Interviewer: The target is a macro domain-containing protein, with this sequence: MYSMKINNTKIYLARGDITDFDVDAIVNAANTDLILGGGVAGAIRLKGGPSIQEECNKHGRIPLGGATITNGGNLKAKYVIHAASMHLGGKTTASSLRDSVINSLKIAEQYKLSSIAFPAIGTGIAGFSLIECAKIIRTVFEDFFNNHSSYLREVYMVLYSHGDFEVFKQNFL

The starting binder is this nanobody: DVQLQESGGGLVQAGGSLRLSCAASGSLVSLLAVGWWRQAPGKEREFVARILGNGDIKLADSVKGRFTISIDSAENTLALQMNRLKPEDTAVYYCFAVKNGEYWGQGTQVTVSS

The predicted pose of the binder on its target:
Amino acid sequence: MYSMKINNTKIYLARGDITDFDVDAIVNAANTDLILGGGVAGAIRLKGGPSIQEECNKHGRIPLGGATITNGGNLKAKYVIHAASMHLGGKTTASSLRDSVINSLKIAEQYKLSSIAFPAIGTGIAGFSLIECAKIIRTVFEDFFNNHSSYLREVYMVLYSHGDFEVFKQNFL
Amino acid sequence: DVQLQESGGGLVQAGGSLRLSCAASGSLVSLLAVGWWRQAPGKEREFVARILGNGDIKLADSVKGRFTISIDSAENTLALQMNRLKPEDTAVYYCFAVKNGEYWGQGTQVTVSS
């Protein structure tokens, strides 16, 4: 397992299906309408069951770069944090990615979570560069964990494919 | 899988109107979302309008007051009524839907001449 430590938080690079992770929260690559369509969001809907989308519907729309939290349904994770880096059918930008990761971490602090798992937000249908995603998330984690006393003890960056994992290994760690 | 087929595109003078239609292979009212995106030459695809499964409608600021999006449940079609068209509206217009994933039509060309 590839890892680093920033302040009191261990950050792991992991390969696997994020929906299988036994953590306090997993992060969804969400859109601002909180519609669980395809990719990571689709897997969360299918494996977590209908209660996650039902709670998303009660939230309604959130701002671009925003985040919100829902139940984890049938997932091992207690919660899903929805990082809205794009509009439905739209694209992720550097600023929307950055803001959505920051806001996801802030929610994790509000809930005093000990563990969280992130996917490569915005790199699927939303079209954001995997290399740039790795660099932006690394920078956000460095800034956040060096400048805050965090309840988060374990953070996982979860990549599904071997190719995506290798890109993150070279650009994130 | 959801199959989507756009129609109604064409050439129109500035200030004119067009109505786009999108036929779907399954019930539109059972989908999580349906909508329209467009792509002008040399530009990135941009949001135009969408309807969520709960009936919520959103239009892009650039088309508010000129475009109307609707579902005809009897015909099972998604419509985009486009009024007071401008040359800036020239693009390929794509129908999209969300069910167990995101599905896109082939697109229909809209050309607005000055």

Designer: All the structures and binding effects we discuss are computed predictions, not measurements.

Interviewer: Quick sanity check on N100D in the binder, numbering straight along the chain: predicted gain, loss, or wash?

Designer: A gain, so this design becomes the reference. Position 100 is in CDR3 and only brushes target G37 and R45 with either side chain. A negative charge near that arginine may help, but the contacts show no change that explains it.

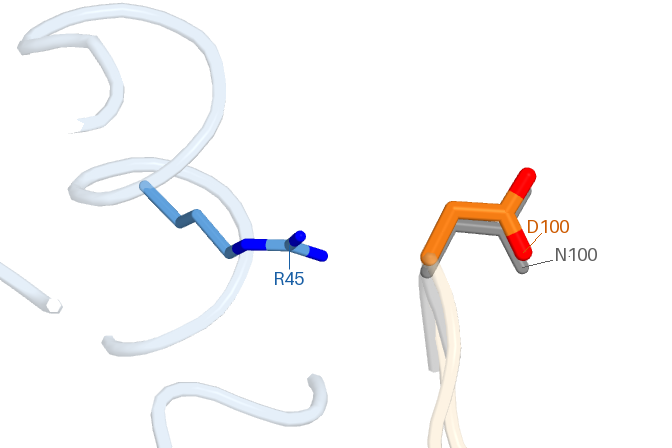
N100D beside target R45, with the old side chain gray, the new one orange and target residues blue. In every panel, a dashed line is a polar contact in that particular model; a bond that most other predictions lack is treated as absent in the text.

Interviewer: Tell me whether the K99S design gains or loses predicted affinity.

Designer: It loses affinity, and the reference stays. Either residue at this CDR3 position makes a backbone hydrogen bond to target R45, but the pose shifts. Binder W37 trades target L88 and G89 for H87, and binder E44 stops resting against target K91. Binder A33 and F47 newly reach target I35 and R61, which apparently doesn't compensate.

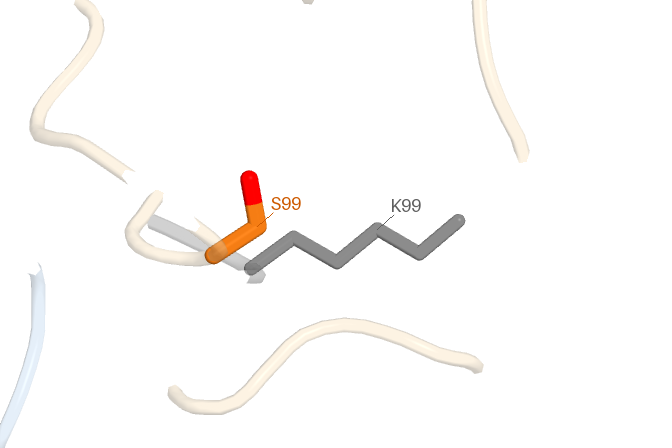
K99S, with no target residue near enough to draw.

Interviewer: Do R50D, K99S and D100T together sacrifice predicted binding strength?

Designer: Yes, a great deal, and the complex can't be modelled reliably. In the reference, R50 in CDR2 forms a salt bridge with target D33. An aspartate there would face a like charge, a plausible cause, though the two CDR3 replacements could share the blame.

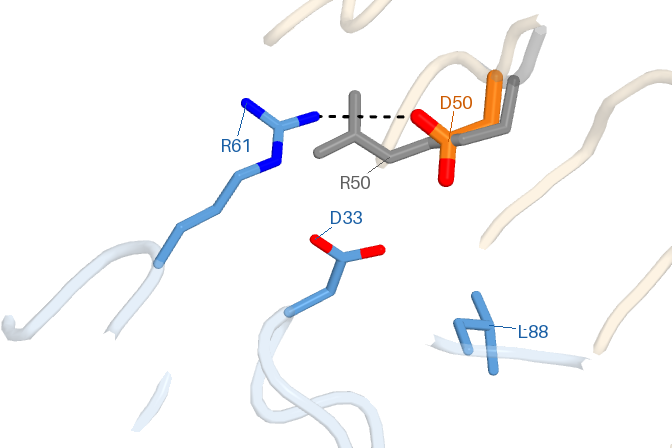
R50D with target D33, R61 and L88.

Interviewer: Does R50H weaken the modelled interaction?

Designer: Yes, it does. Histidine is shorter and mostly uncharged, and it only grazes target D33 and L88. It removes a positive charge near target R61 but gives up the salt bridge, and I infer that D33 needs a firm polar partner. Nearby contacts rearrange too, with binder V98 moving from target I35 to L88.

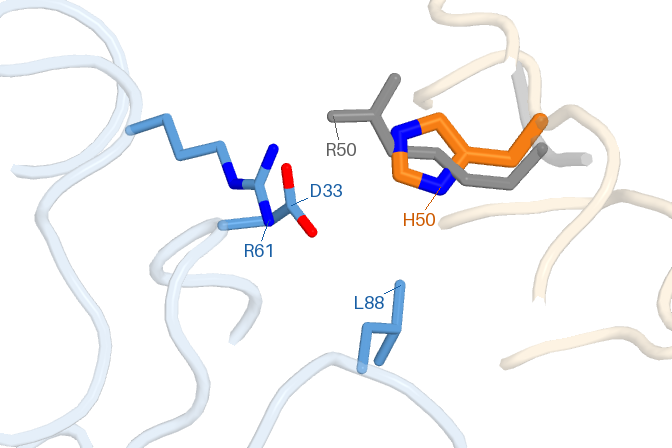
R50H with target D33, R61 and L88.

Interviewer: Real talk, is combining N54D, K58L and E102Q bad news for predicted binding?

Designer: Yes, binding suffers. In CDR2, position 54 has no consistent contact either way, while L58 lies against target R61 without the lysine's repulsion. In CDR3, position 102 switches from target G37 to I125, and V98 again leaves target I35. Removing a repulsion sounds useful, but I can't separate the three effects.

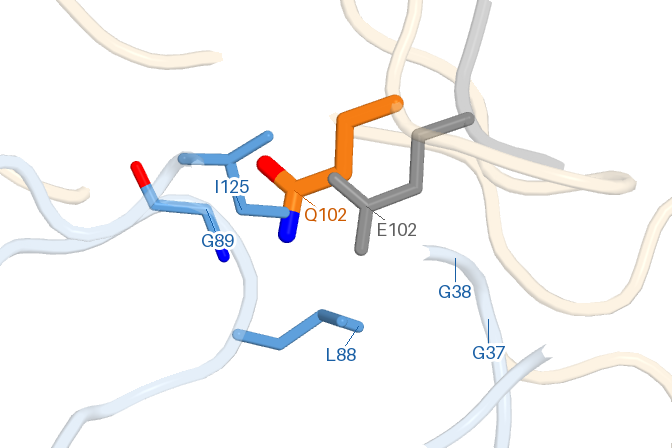
E102Q with target G37, G38, L88, G89 and I125.

Interviewer: Judge the K58R design: does predicted binding drop?

Designer: No, it climbs, and this is the new reference, carrying N100D and K58R. The positive charge is still near target R61, but arginine also nestles against that residue. Its longer reach and flat guanidinium group probably supply a better contact than lysine can. The gain comes despite binder E44 and E102 losing their packing with target K91 and G37, respectively.

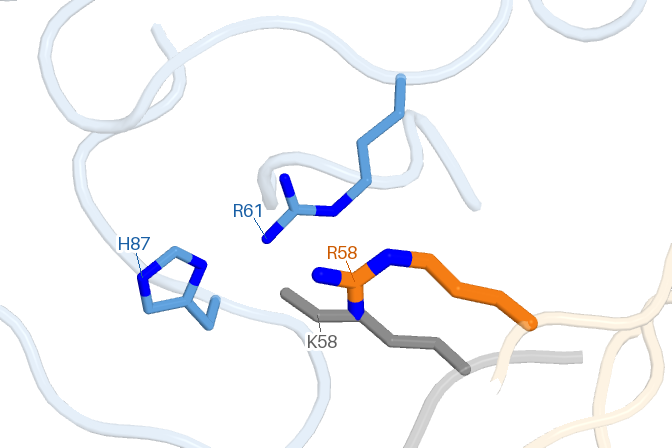
K58R with target R61 and H87.

Interviewer: Quick check on R50Q, N54D and D100N together: predicted gain, loss, or wash?

Designer: A gain. This becomes the reference, keeping R58 and returning position 100 to its original asparagine. Q50 swaps the salt bridge with target D33 for a hydrogen bond, so D33 may be satisfied with less positive charge near target R61. Positions 54 and 100 remain only lightly in touch with the target.

Elsewhere, binder R58 no longer has its unfavorable charge pairing with target R61. Binder A33 meets target I35 as L52 leaves it, binder W37 exchanges target G89 for H87, and the binder's own R45 hydrogen-bonds to the backbone of target L88. Q50 is a tempting explanation, but the credit belongs to the set.

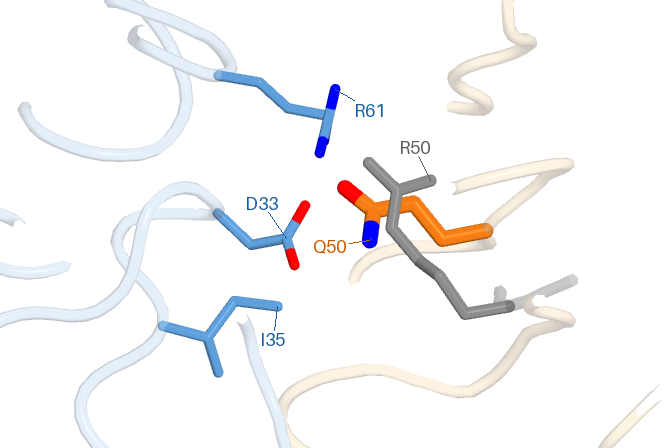
R50Q with target D33, I35 and R61.

Interviewer: Tell me whether V29L, G53N and K99S together gain or lose predicted affinity.

Designer: They lose affinity. Position 29 in CDR1 has no lasting target contact before or after. N53 in CDR2 adds a hydrogen bond to target N57, and S99 makes a backbone hydrogen bond to target R45, which the lysine now only skims. Those look like additions, so the contacts don't account for the loss.

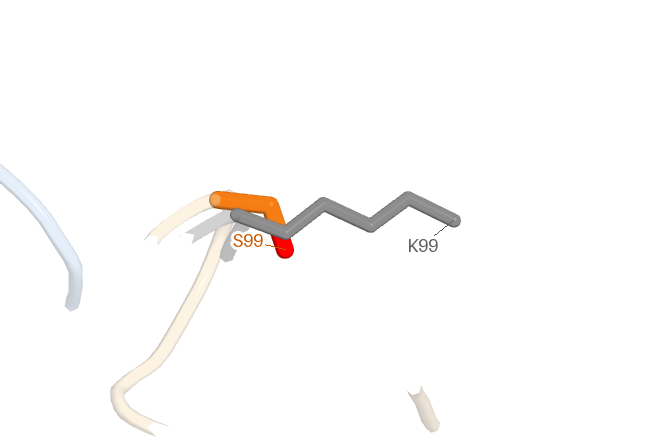
K99S, with no target residue within drawing range.

Interviewer: Does the design with A33G, R58T and G101Y sacrifice predicted binding strength?

Designer: Yes, severely, leaving no trustworthy pose. In the reference, R58 hydrogen-bonds to the backbones of target D33 and N57 and lies along G60 and R61, a span threonine is too short to cover. Glycine at 33 also removes the methyl group against target I35, and tyrosine at 101 adds bulk beside target G37 and G38. Any of these could contribute.

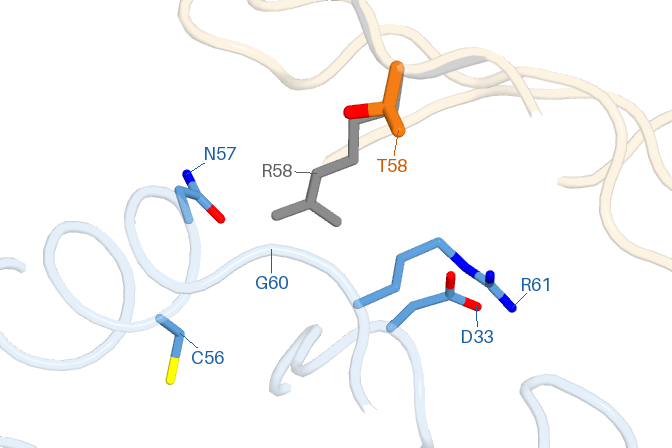
R58T laid onto the earlier design's pose, with target D33, C56, N57, G60 and R61.

Interviewer: Does E102I weaken the modelled interaction?

Designer: Yes, drastically, and the binder has no dependable placement. By now E102 rests against target L88 and hydrogen-bonds to the backbone of G89. Isoleucine might suit a leucine neighbor, but its side chain can't make that bond, which suggests that hydrophobic contact alone isn't enough here.

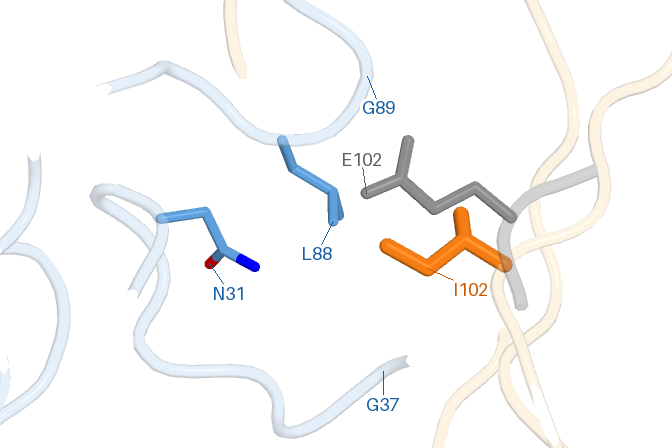
E102I with target N31, G37, L88 and G89.

Interviewer: Real talk, is K99S alone bad news for predicted binding in the current reference?

Designer: No, it's neutral news, and the reference keeps K99. Lysine and serine both make only glancing contact with target G37 and R45. The same replacement earlier shifted the pose and did harm, so its effect appears to depend on the rest of the binder.

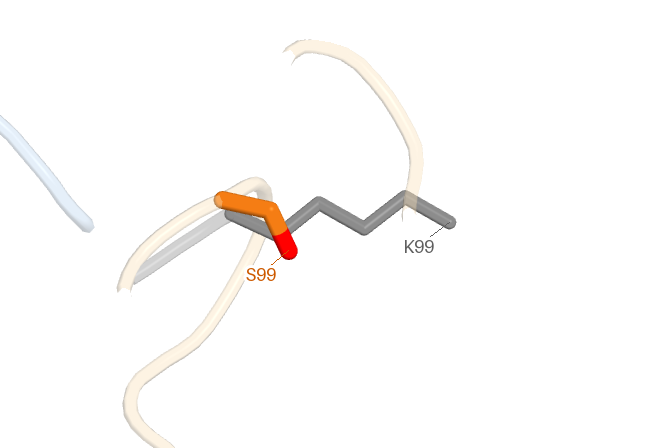
K99S, with no target residue close enough to appear.

Interviewer: Judge the design with A33V, L52Q and R58K: does predicted binding drop?

Designer: Yes, steeply, and no convincing complex emerges. Valine could crowd target I35 where alanine fits, and glutamine alters the leucine contact with target N57. Lysine keeps the charge at 58 but lacks arginine's broad hydrogen-bonding group. That agrees with the earlier gain from K58R, though this design doesn't isolate it.

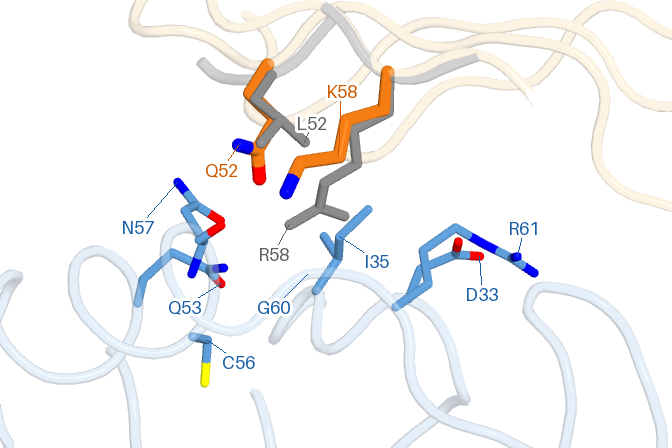
R58K and L52Q laid onto the earlier design's pose, with target D33, I35, Q53, C56, N57, G60 and R61.

Interviewer: Quick sanity check on G53N alone: predicted gain, loss, or wash?

Designer: A wash, so G53 stays. Where glycine has no regular contact, asparagine hydrogen-bonds to target N57, and binder D54 does likewise, while binder W37 loses target L88. Hydrogen bonds at an exposed edge compete with water and may add little. With G53N and K99S each neutral alone, their earlier loss alongside V29L points to that replacement or to the combination.

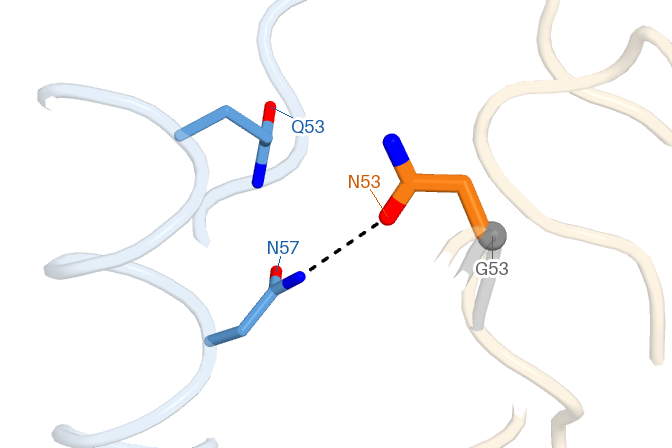
G53N with target Q53 and N57.

Interviewer: Tell me whether the F96T design gains or loses predicted affinity.

Designer: It loses a lot, with no reliable binding pose. F96 in CDR3 presses against target L88, as binder W37, V98, E102 and W104 do. Small, polar threonine probably leaves a gap in that largely hydrophobic cluster.

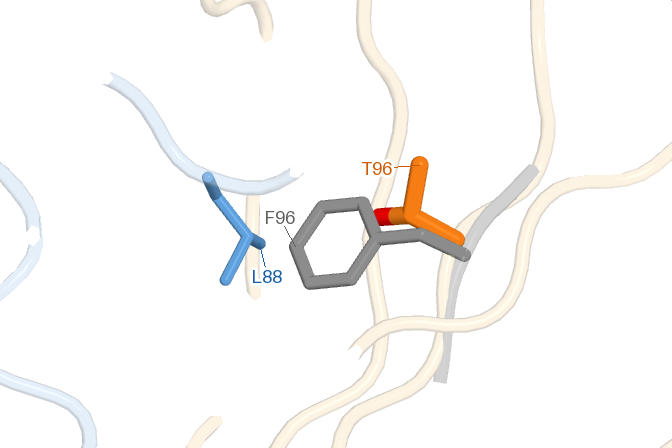
F96T laid onto the earlier design's pose, with target L88.

Interviewer: Do D54G, R58H and G101L together sacrifice predicted binding strength?

Designer: Yes, heavily, and the binder's position becomes uncertain. D54 only brushes target N57, but histidine at 58 is unlikely to reach both backbone partners of the arginine. Leucine at 101 may also crowd target G37 and G38. As with the tyrosine earlier, G101 changes alongside R58, so its own importance is unresolved.

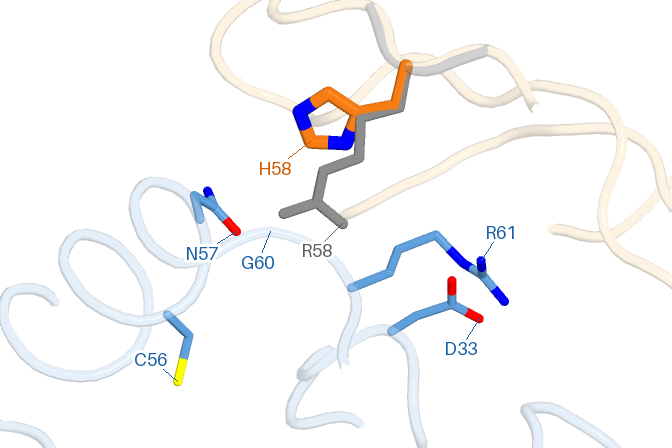
R58H laid onto the earlier design's pose, with target D33, C56, N57, G60 and R61.

Interviewer: Does E102Y weaken the modelled interaction?

Designer: Yes, sharply, with no credible pose. Tyrosine can hydrogen-bond, but its hydroxyl sits at the end of a rigid ring. Together with E102I, this suggests that glutamate's flexibility and carboxylate let it lie against target L88 while reaching the G89 backbone.

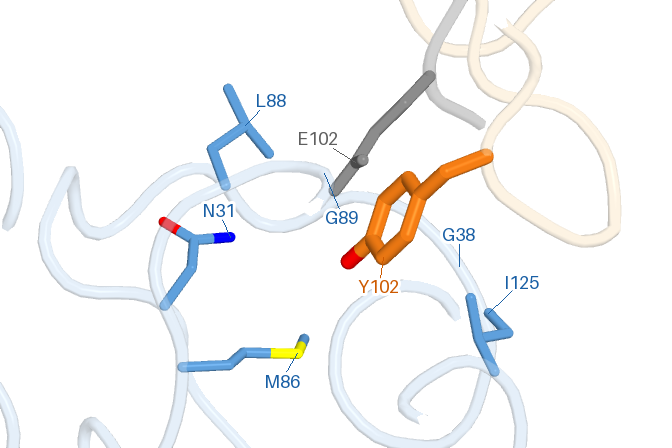
E102Y with target N31, G38, M86, L88, G89 and I125.

Interviewer: Real talk, is L32Y bad news for predicted binding?

Designer: Yes, binding suffers badly, and the complex can't be placed with confidence. L32 in CDR1 fits against target I35 and R45. A longer aromatic side chain with a polar tip may simply not fit that space.

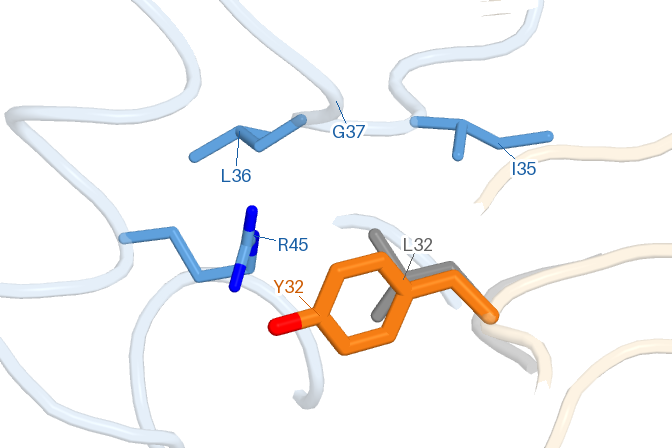
L32Y laid onto the earlier design's pose, with target I35, L36, G37 and R45.

Interviewer: Judge the F96W design: does predicted binding drop?

Designer: Yes, a long way, again without a dependable pose. Tryptophan stays aromatic but is larger, and may overfill the space beside target L88. Since threonine also fares poorly, this position seems to need something close to phenylalanine's size and shape.

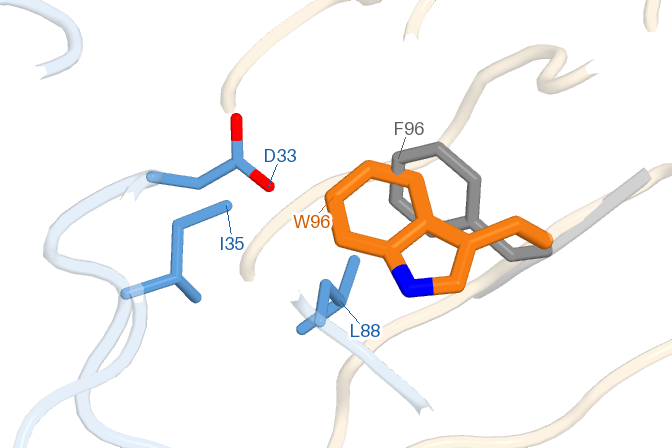
F96W laid onto the earlier design's pose, with target D33, I35 and L88.

Interviewer: Which design is best overall?

Designer: The reference carrying R50Q, N54D and K58R relative to the start. It is predicted to bind far better than the starting nanobody, though confidence in its modelled interface is only moderate.

Its sequence is: DVQLQESGGGLVQAGGSLRLSCAASGSLVSLLAVGWWRQAPGKEREFVAQILGDGDIRLADSVKGRFTISIDSAENTLALQMNRLKPEDTAVYYCFAVKNGEYWGQGTQVTVSS

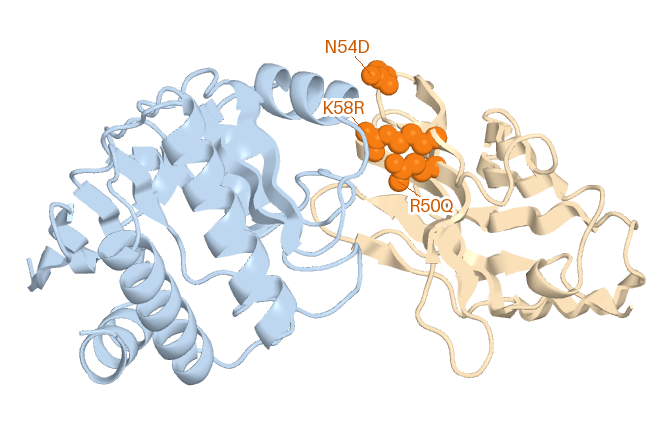
The whole final complex, with the target pale blue, the binder pale orange and side chains that differ from the start as orange spheres.

Interviewer: What does this target want from a binder?

Designer: The predictions favor a close fit around two hydrophobic target residues. Target L88 is surrounded by binder W37, F96, V98, E102 and W104, with phenylalanine preferred at 96 and glutamate at 102 to bond with the target's G89 backbone. Target I35 is met by compact nonpolar side chains at binder L32, A33 and V98.

On the polar side, they favor arginine at 58, reaching the backbones of target D33 and N57 and lying against R61, which binder F47 also touches. Position 50 seems to need a hydrogen-bond donor that reaches target D33, and glutamine serves in the best design.

They argue against extra bulk at 32, shrinking or enlarging F96, and isoleucine or tyrosine at 102. Histidine at 50 is also disfavored, as are aspartate there and shorter residues at 58, though that evidence comes largely from combined replacements. An added hydrogen bond at the rim, as from position 53, brings no predicted gain by itself.